# Recognition of a Fungal Cytochrome b5 Heme-Binding Domain-Containing Protein by an Antibody Fv

The target is a cytochrome b5 heme-binding domain-containing protein from Fungi.

Target sequence: MVPPTTTKPPPKPSAKRGKVMLAPGHGPLDWANLKKSGQDLRGVDTLLRVTPSMLKEHRTRDDAWSAFNGKVYNVTSYLPYHPGGEKELMRVAGRDGSKLFALTHAWVNLDYMLDACLIGFLVPEP

Starting design, VH and VL, each numbered sequentially along its chain: VH: EVQLEQSGAELMKPGASVKISCKATGYISKYYAIEWIKQRPGHSLEWIGEIYIRLGLAYYNEKVKGKVTFTADASSNTAYMQLSSLTSEDSAVYYCARGRRRTKYWGQGTTLTVSS VL: DIELTQSPATLSVTPGDSVSLSCRASQSVDIFLHWYQQKSHESPRLLIKYVSILASGIPSRFSGSGSGTDFTLSINSVETEDFGVYFCQQASRSSVTFGGGTKLDIK

Predicted starting complex, target first:
Amino acid sequence: MVPPTTTKPPPKPSAKRGKVMLAPGHGPLDWANLKKSGQDLRGVDTLLRVTPSMLKEHRTRDDAWSAFNGKVYNVTSYLPYHPGGEKELMRVAGRDGSKLFALTHAWVNLDYMLDACLIGFLVPEP
Amino acid sequence: EVQLEQSGAELMKPGASVKISCKATGYISKYYAIEWIKQRPGHSLEWIGEIYIRLGLAYYNEKVKGKVTFTADASSNTAYMQLSSLTSEDSAVYYCARGRRRTKYWGQGTTLTVSS
Amino acid sequence: DIELTQSPATLSVTPGDSVSLSCRASQSVDIFLHWYQQKSHESPRLLIKYVSILASGIPSRFSGSGSGTDFTLSINSVETEDFGVYFCQQASRSSVTFGGGTKLDIK
Repeated sequence: MVPPTTTKPPPKPSAKRGKVMLAPGHGPLDWANLKKSGQDLRGVDTLLRVTPSMLKEHRTRDDAWSAFNGKVYNVTSYLPYHPGGEKELMRVAGRDGSKLFALTHAWVNLDYMLDACLIGFLVPEP
Repeated sequence: EVQLEQSGAELMKPGASVKISCKATGYISKYYAIEWIKQRPGHSLEWIGEIYIRLGLAYYNEKVKGKVTFTADASSNTAYMQLSSLTSEDSAVYYCARGRRRTKYWGQGTTLTVSS
Repeated sequence: DIELTQSPATLSVTPGDSVSLSCRASQSVDIFLHWYQQKSHESPRLLIKYVSILASGIPSRFSGSGSGTDFTLSINSVETEDFGVYFCQQASRSSVTFGGGTKLDIK
């Protein structure tokens, strides 16, 4: 019975973190291949110094940044590949997602997962 | 494709202030930043800081706090670095630079000489 | 600040020799280590980004390797245009520092 409703299920309780069914072609191997393709997943010329105010400007589905452990990533291209689904990752779009991520994804190696999406480092407001 | 043109050499007295410019041509983006780097004769390179020209946001090396002020004119794509209370230790070549993808563009350098 | 120690300070070679230049960081800089070349009376020139990625227009005789705290710039078969000073730079987190440089001289 799993397939028919998994693309748009009811919201699950936050304490139960299950994976959602992703669209075909969005598994872990597909993500790895996209990272190797040479496609620009960053959208910036060089690594940036990113303030919280800058970060907040990038909180939409088509232009999403998030910070994890002091590093800022453009997560826009990753949203379809996120095992927890786009909606869950969008909860930290435009903000520092370190605390929420640590509680729910402690075993994930962000450096390998999002390495091609790194756009800079989170810095205090000047 | 990107070019950085710096203002000419400066000869200044101790205690004065000086303003060095760096005009950029070519590709421009929202997070367009100009870095400033100092090099005294016989010394290594020192990062002074950077300014995002369109945002007006500046970041400084802690070692230059109170010495250096960055400003920018977004309409002319020009970054400025002002050095105050000049001493002989400020005598150096100052470079502006900008990274883009796998290239780093450098200005030609501005030589500042501070002597009495 | 993260200190970068380059060795040797000076390296004298004959064109055609292959050389390795060392850069050691006082703490891990991850992959945020870059190499520059500066010839006499010129602006610096980016050679290598992120440890091992050649900058645009840099000859393939240049290569970089290393990780964490120990990094190497290698030049296979030095040419006369390669003489000058080489700097490593770290740009991890918000800090930026340069090494003291290695001068590559004709023997």

All structures and binding outcomes described here are computed, not measured.

1. The first candidate carries two VH mutations, Y to S at position 31 in CDR-H1 and Y to W at position 52 in CDR-H2. It is expected to be a far weaker binder than the starting design, which remains the working design. There, VH Y31 lies against target L48, M54, H58 and W65 and hydrogen-bonds to H58, while the side chain of VH Y52 hydrogen-bonds to the backbone of target R49. With both mutations in place, the model cannot settle on a reliable arrangement of the complex. A likely factor is that serine is too small to replace the tyrosine ring over this largely nonpolar surface, though the pair does not show which mutation matters more.

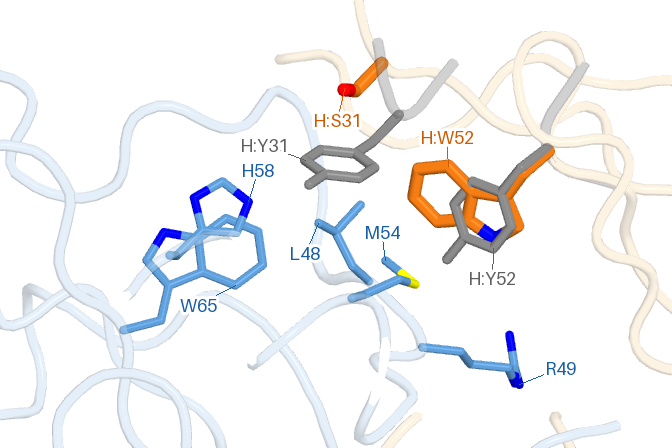
VH Y31S and Y52W laid onto the working design's pose, near target L48, R49, M54, H58 and W65, with old side chains in gray, new ones in orange and target residues in blue. These views use one predicted model apiece and draw its polar contacts as dashes; the discussion ignores those that don't recur across predictions.

2. The next candidate combines VH L to V at position 57, in CDR-H2, with VL S to T at position 95, in CDR-L3. By the model it is much less likely to bind, and neither mutation is kept. VH L57 sits against target M54 and P126; VL S95 makes only slight contact with target R49. No trustworthy placement emerges for the mutant. Valine is shorter than leucine and may fill the space beside M54 and P126 less well, but both changes are mild, and the contacts do not account for so large a drop.

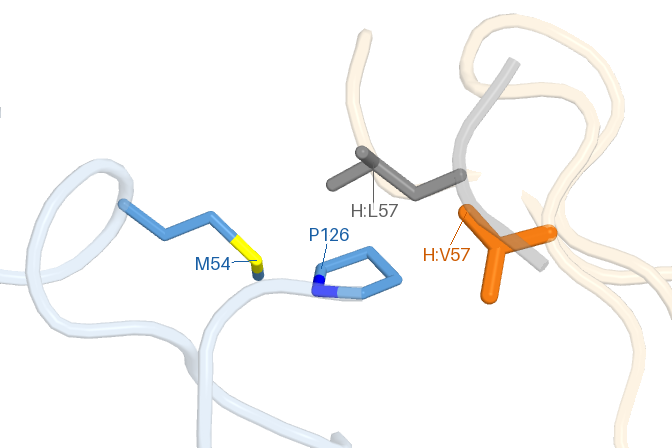
VH L57V beside target M54 and P126.

3. Here VH Y31 becomes G, VH L55 in CDR-H2 becomes F, and VL F32 in CDR-L1 becomes I. The candidate ranks far lower than the working design, which stands unchanged. Before mutation, VH Y31 covers target L48, M54, H58 and W65 and hydrogen-bonds to H58, VH L55 rests on M54, and VL F32 meets L47, L118 and F121. The mutant complex has no dependable pose. Glycine has no side chain with which to replace the tyrosine's ring or its hydrogen bond, which probably contributes; the shares owed to the other two mutations cannot be separated.

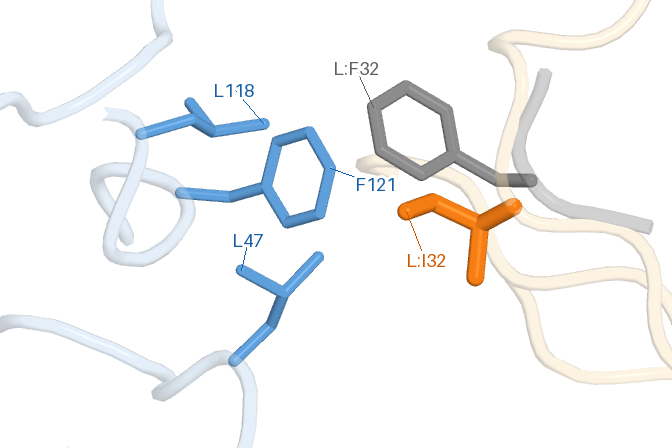
VL F32I laid onto the working design's pose, near target L47, L118 and F121.

4. Two VH mutations come next: Y to R at position 27 in CDR-H1 and Y to V at position 52 in CDR-H2. Together they are predicted to diminish binding severely, so both are dropped. In the working design, VH Y27 only grazes target D45, whereas VH Y52 hydrogen-bonds through its side chain to the backbone of R49. In the candidate the binder moves on the target, and neither new residue holds a lasting contact. Valine's side chain cannot form hydrogen bonds, a plausible part of the loss, although the arginine was changed at the same time.

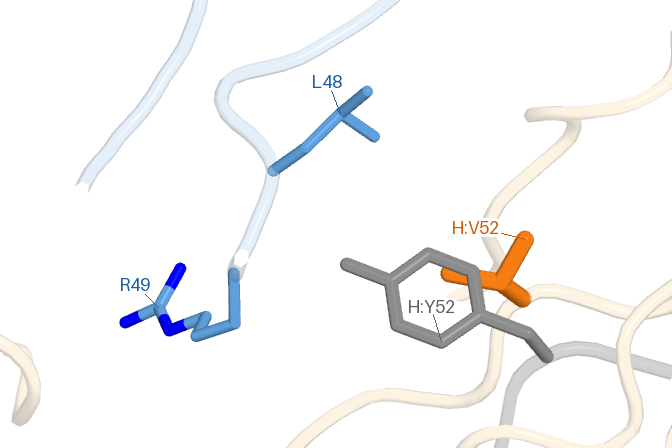
VH Y52V near target L48 and R49.

5. This candidate changes neighboring CDR-L3 residues in VL, S to I at position 92 and R to Y at position 93. Its predicted binding is about level with that of the working design, which is retained. Both original residues only brush against target F121. I92 loses that touch, while Y93 settles more firmly against F121 and adjacent G70. Tyrosine's aromatic surface is compatible with F121, so the gain at position 93 may offset the loss at position 92.

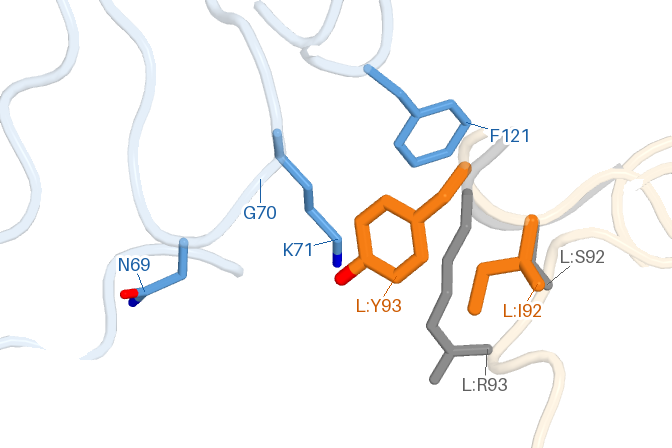
VL S92I and R93Y near target N69, G70, K71 and F121.

6. In VL, I becomes Y at position 31 of CDR-L1 and S becomes T at position 92 of CDR-L3. The pair is predicted to strengthen binding, and both mutations enter the working design. I31 had no stable contact with the target; Y31 now reaches K71 and L118, though lightly. T92 keeps the slight touch on F121 and adds one on R49. Nearby, the backbone of VL R93 gains a hydrogen bond to R49. The larger tyrosine probably helps by reaching target surface that isoleucine left uncovered, but the benefit belongs to the pair as tested.

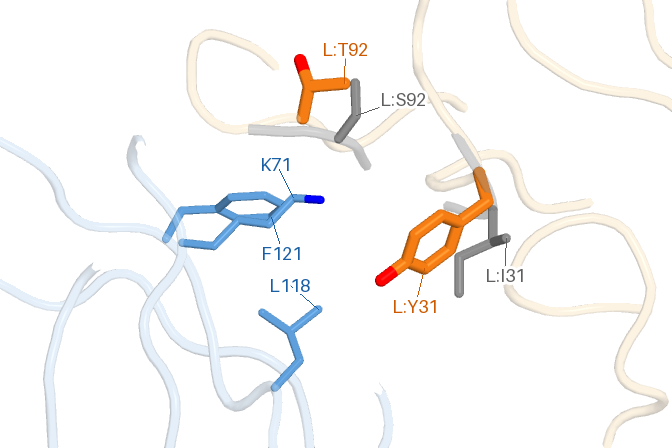
VL I31Y and S92T near target K71, L118 and F121.

7. Three mutations are made together: VH Y to E at position 31, VH G to R at position 99 in CDR-H3, and VL F to P at position 32. The result is expected to be a much weaker binder, and the working design is unaltered. VH Y31 packs against target L48, M54 and W65 and hydrogen-bonds to H58; VH G99 lightly touches T46; VL F32 contacts L47, K71, L118 and F121. The mutant yields no pose the model trusts. A charged glutamate is probably a poor substitute for an aromatic ring among L48, M54 and W65, but the trial cannot assign the loss to one position.

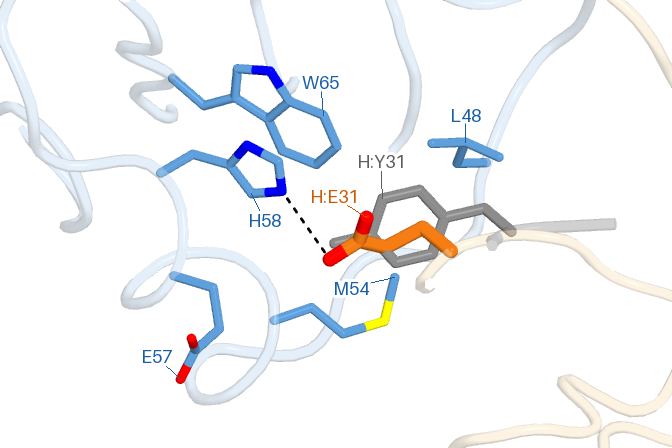
VH Y31E near target L48, M54, E57, H58 and W65.

8. VH A33 in CDR-H1 changes to V, and VL A91 in CDR-L3 changes to I. This candidate ranks higher, and both mutations are carried forward. VH A33 had no steady partner, while V33 just reaches target L48. VL A91 touched only F121; I91 makes light contact with L47, R49 and F121. VH Y52 also comes to rest on L48. Less helpfully, VL D30 now lies near D111, which has the same negative charge. The added nonpolar surface plausibly suits L47, L48 and F121, and its benefit seems to outweigh that repulsion.

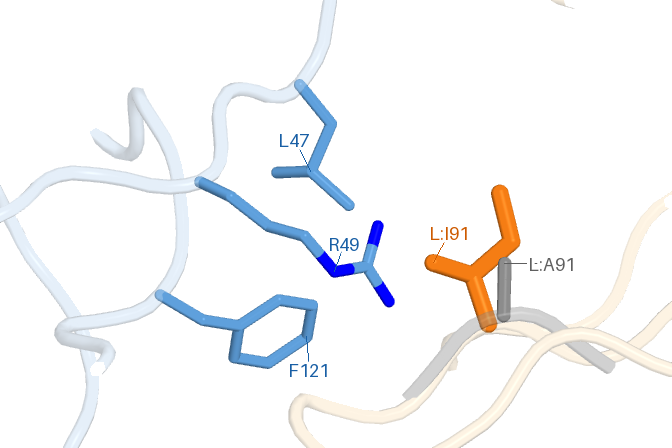
VL A91I near target L47, R49 and F121.

9. Two conservative VL mutations are paired, Y to F at position 50 in CDR-L2 and R to K at position 93 in CDR-L3. By the model, binding is essentially unchanged, and the working design keeps its original residues. F50 sits more closely on target L47 than Y50 did. K93 still packs on F121 and hydrogen-bonds through its side chain to the backbone of L122, while its own backbone gains a hydrogen bond to R49. Lysine preserves arginine's positive charge and much of its length, which may be why little is lost.

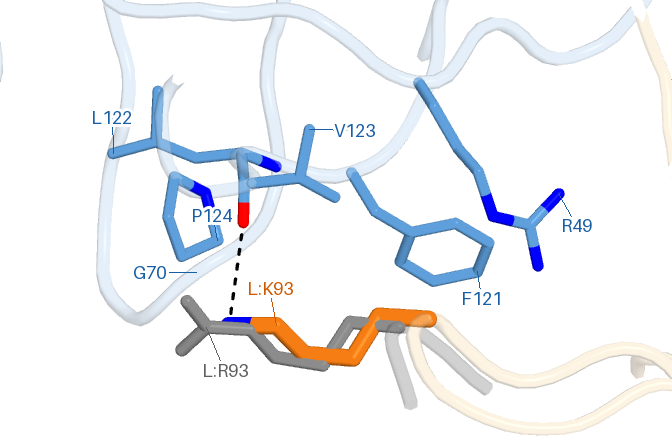
VL R93K near target R49, G70, F121, L122, V123 and P124.

10. In VH, Y59 of CDR-H2 becomes V and R98 of CDR-H3 becomes P. The candidate is far less likely to bind, by the model, and is set aside. VH Y59 had been lying against target R49, V123 and P126, and VH R98 had formed a salt bridge with D45. With both replaced, the complex cannot be placed with confidence. Proline carries no charge to pair with D45, a probable contributor, but the loss of tyrosine's broad surface may matter as much.

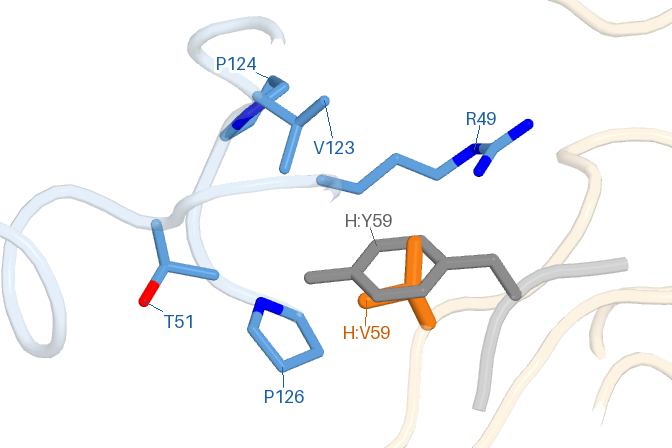
VH Y59V near target R49, T51, V123, P124 and P126.

11. VH Y31 becomes R, VH R100 in CDR-H3 becomes L, and VL S95 becomes A. Binding is predicted to weaken greatly, and none of the three is adopted. The binder shifts: R31 leaves the L48, M54, H58 and W65 surface, packing instead on V44 and forming a salt bridge with D63. L100 still touches D45 but loses the salt bridge R100 made there, and A95 loses a slight contact with R49. VH Y52 also gives up its hydrogen bond to R49's backbone, and VH K30 its salt bridge with E57. Arginine's charge probably favors D63 over the old, largely nonpolar site, and that new pairing does not rescue the candidate.

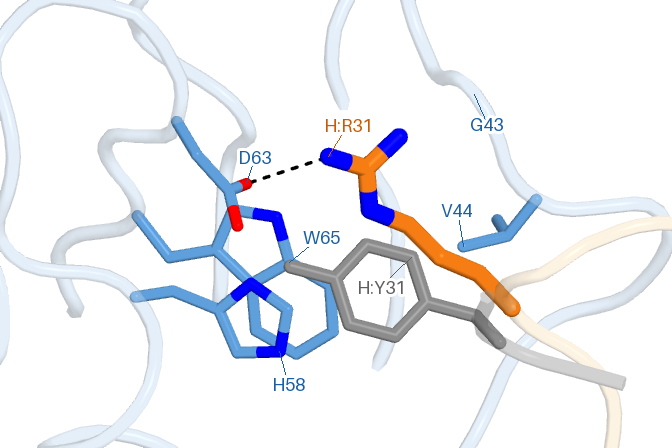
VH Y31R, with the earlier binder laid onto the new pose, near target G43, V44, H58, D63 and W65.

12. Two VL mutations are combined, F to P at position 32 and I to V at position 91. The candidate is expected to bind about as well as the working design, which is kept. P32 holds on to target L47 but gives up K71, L118 and F121; V91 packs on L47 and no longer touches R49 or F121. VL Y50 gains R42, and VL D30 is no longer close to D111, while VH Y52 loses M54 and VH R101 loses a backbone hydrogen bond with D45. Both replacements remain nonpolar, which may preserve enough compatibility with L47 for gains and losses to balance.

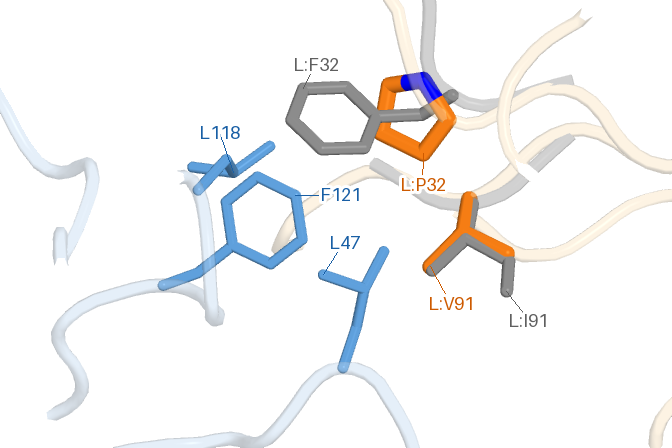
VL F32P and I91V, with the earlier binder laid onto the new pose, near target L47, L118 and F121.

13. This candidate joins VH I to V at position 53 in CDR-H2 with VL F to I at position 32 and VL S to N at position 94 in CDR-L3. It is predicted to boost binding, and all three mutations join the working design. I32 stays against target L47, L118 and F121, releasing only K71. Neither position 53 nor position 94 has a stable target contact before or after. Elsewhere, VL Y31 gains D115, VL Y50 gains R42 and VL I91 packs more firmly on F121, while VH Y52 loses M54 and VH R100 loses its packing on D45. Isoleucine's nonpolar side chain suits its retained neighbors, but the contacts do not reveal which mutation brings the improvement.

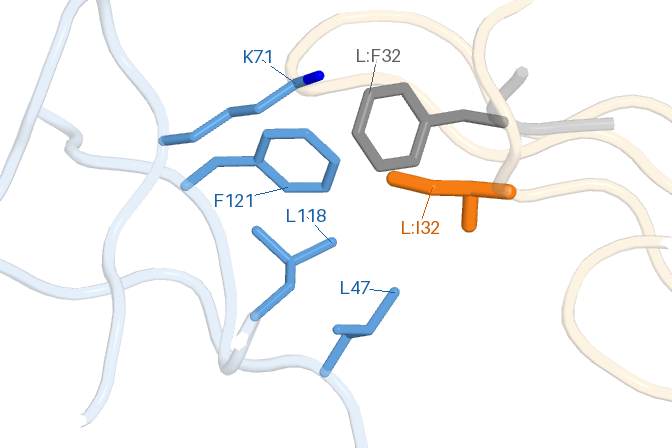
VL F32I near target L47, K71, L118 and F121.

14. VH K104 in CDR-H3 becomes E, and VL R93 becomes A. The model ranks this candidate level with the working design, so neither mutation is taken up. Position 104 makes no lasting contact with either residue. At position 93, alanine keeps the backbone hydrogen bond to target R49 and the packing on F121, but loses V123 and the side-chain hydrogen bond to L122's backbone. The backbone of VL T92 gains a hydrogen bond to R49. Alanine's short side chain explains the lost reach; the surviving backbone contact may help limit the cost.

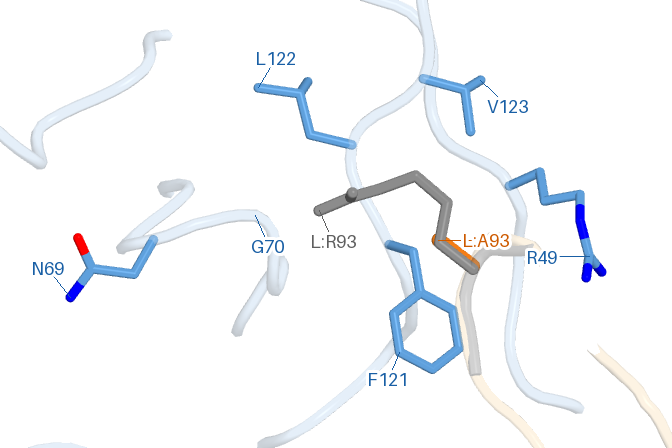
VL R93A near target R49, N69, G70, F121, L122 and V123.

15. VH L57 becomes Y and VL S95 becomes G. No clear change in binding is predicted, and the working design stands. Y57 keeps leucine's contact with target P126 and adds T51. G95 just touches R49, where S95 had no steady contact, and the backbone of VL T92 gains a hydrogen bond to R49. Tyrosine is large enough to maintain the packing on P126, but the extra contacts bring no evident predicted advantage.

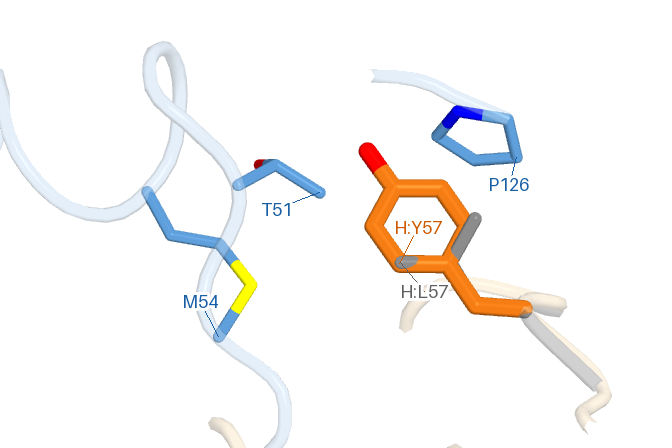
VH L57Y near target T51, M54 and P126.

The best design overall is the one from paragraph 13. It carries VH A33V and I53V with VL I31Y, F32I, A91I, S92T and S94N, and is predicted to bind far more strongly than the starting design.

Final design, VH and VL: VH: EVQLEQSGAELMKPGASVKISCKATGYISKYYVIEWIKQRPGHSLEWIGEIYVRLGLAYYNEKVKGKVTFTADASSNTAYMQLSSLTSEDSAVYYCARGRRRTKYWGQGTTLTVSS VL: DIELTQSPATLSVTPGDSVSLSCRASQSVDYILHWYQQKSHESPRLLIKYVSILASGIPSRFSGSGSGTDFTLSINSVETEDFGVYFCQQITRNSVTFGGGTKLDIK

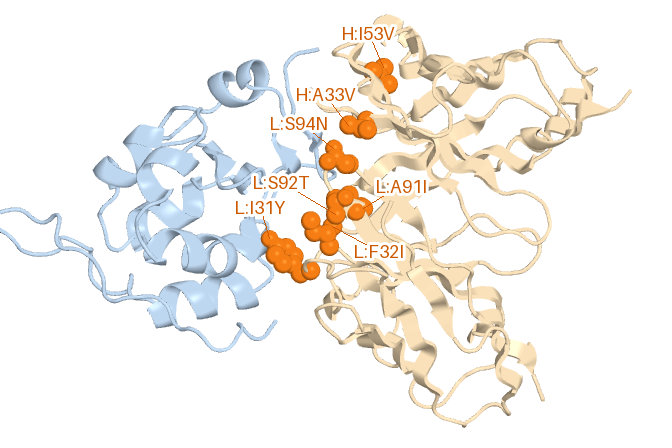
The whole final complex, with the target in pale blue, the binder in pale orange and the side chains that differ from the start as orange spheres.

What this target wants from a binder, as the predictions have it, is an aromatic anchor in CDR-H1, nonpolar light-chain contacts and well-matched charges. VH Y31 serves L48, M54, H58 and W65; serine, glycine, glutamate and arginine there all accompany large predicted losses, though always alongside other mutations. Tyrosine is also favored at VH 52, beside L48 and R49's backbone, and at VH 59, against R49 and V123, with the same caution. At VH 57, leucine or tyrosine is preferable to valine, again judged only from pairs.

Around L47, L118 and F121, the predictions favor nonpolar side chains at VL 32 and 91. Isoleucine appears at both in the best design, yet proline at 32 and valine at 91 together cost little. Tyrosine at VL 31 belongs to a favorable pair, while VL 93 tolerates several side chains.

For charge, the model pairs VH R98 and R100 with D45, VH E50 with R49, and VL D30 with K71. Replacing R98 or R100 with an uncharged residue is best avoided, although neither was tested alone. D30's closeness to D111 warns against adding more negative charge there. The predictions thus favor keeping the heavy-chain tyrosines and charge pairs while adjusting the light chain's nonpolar contacts.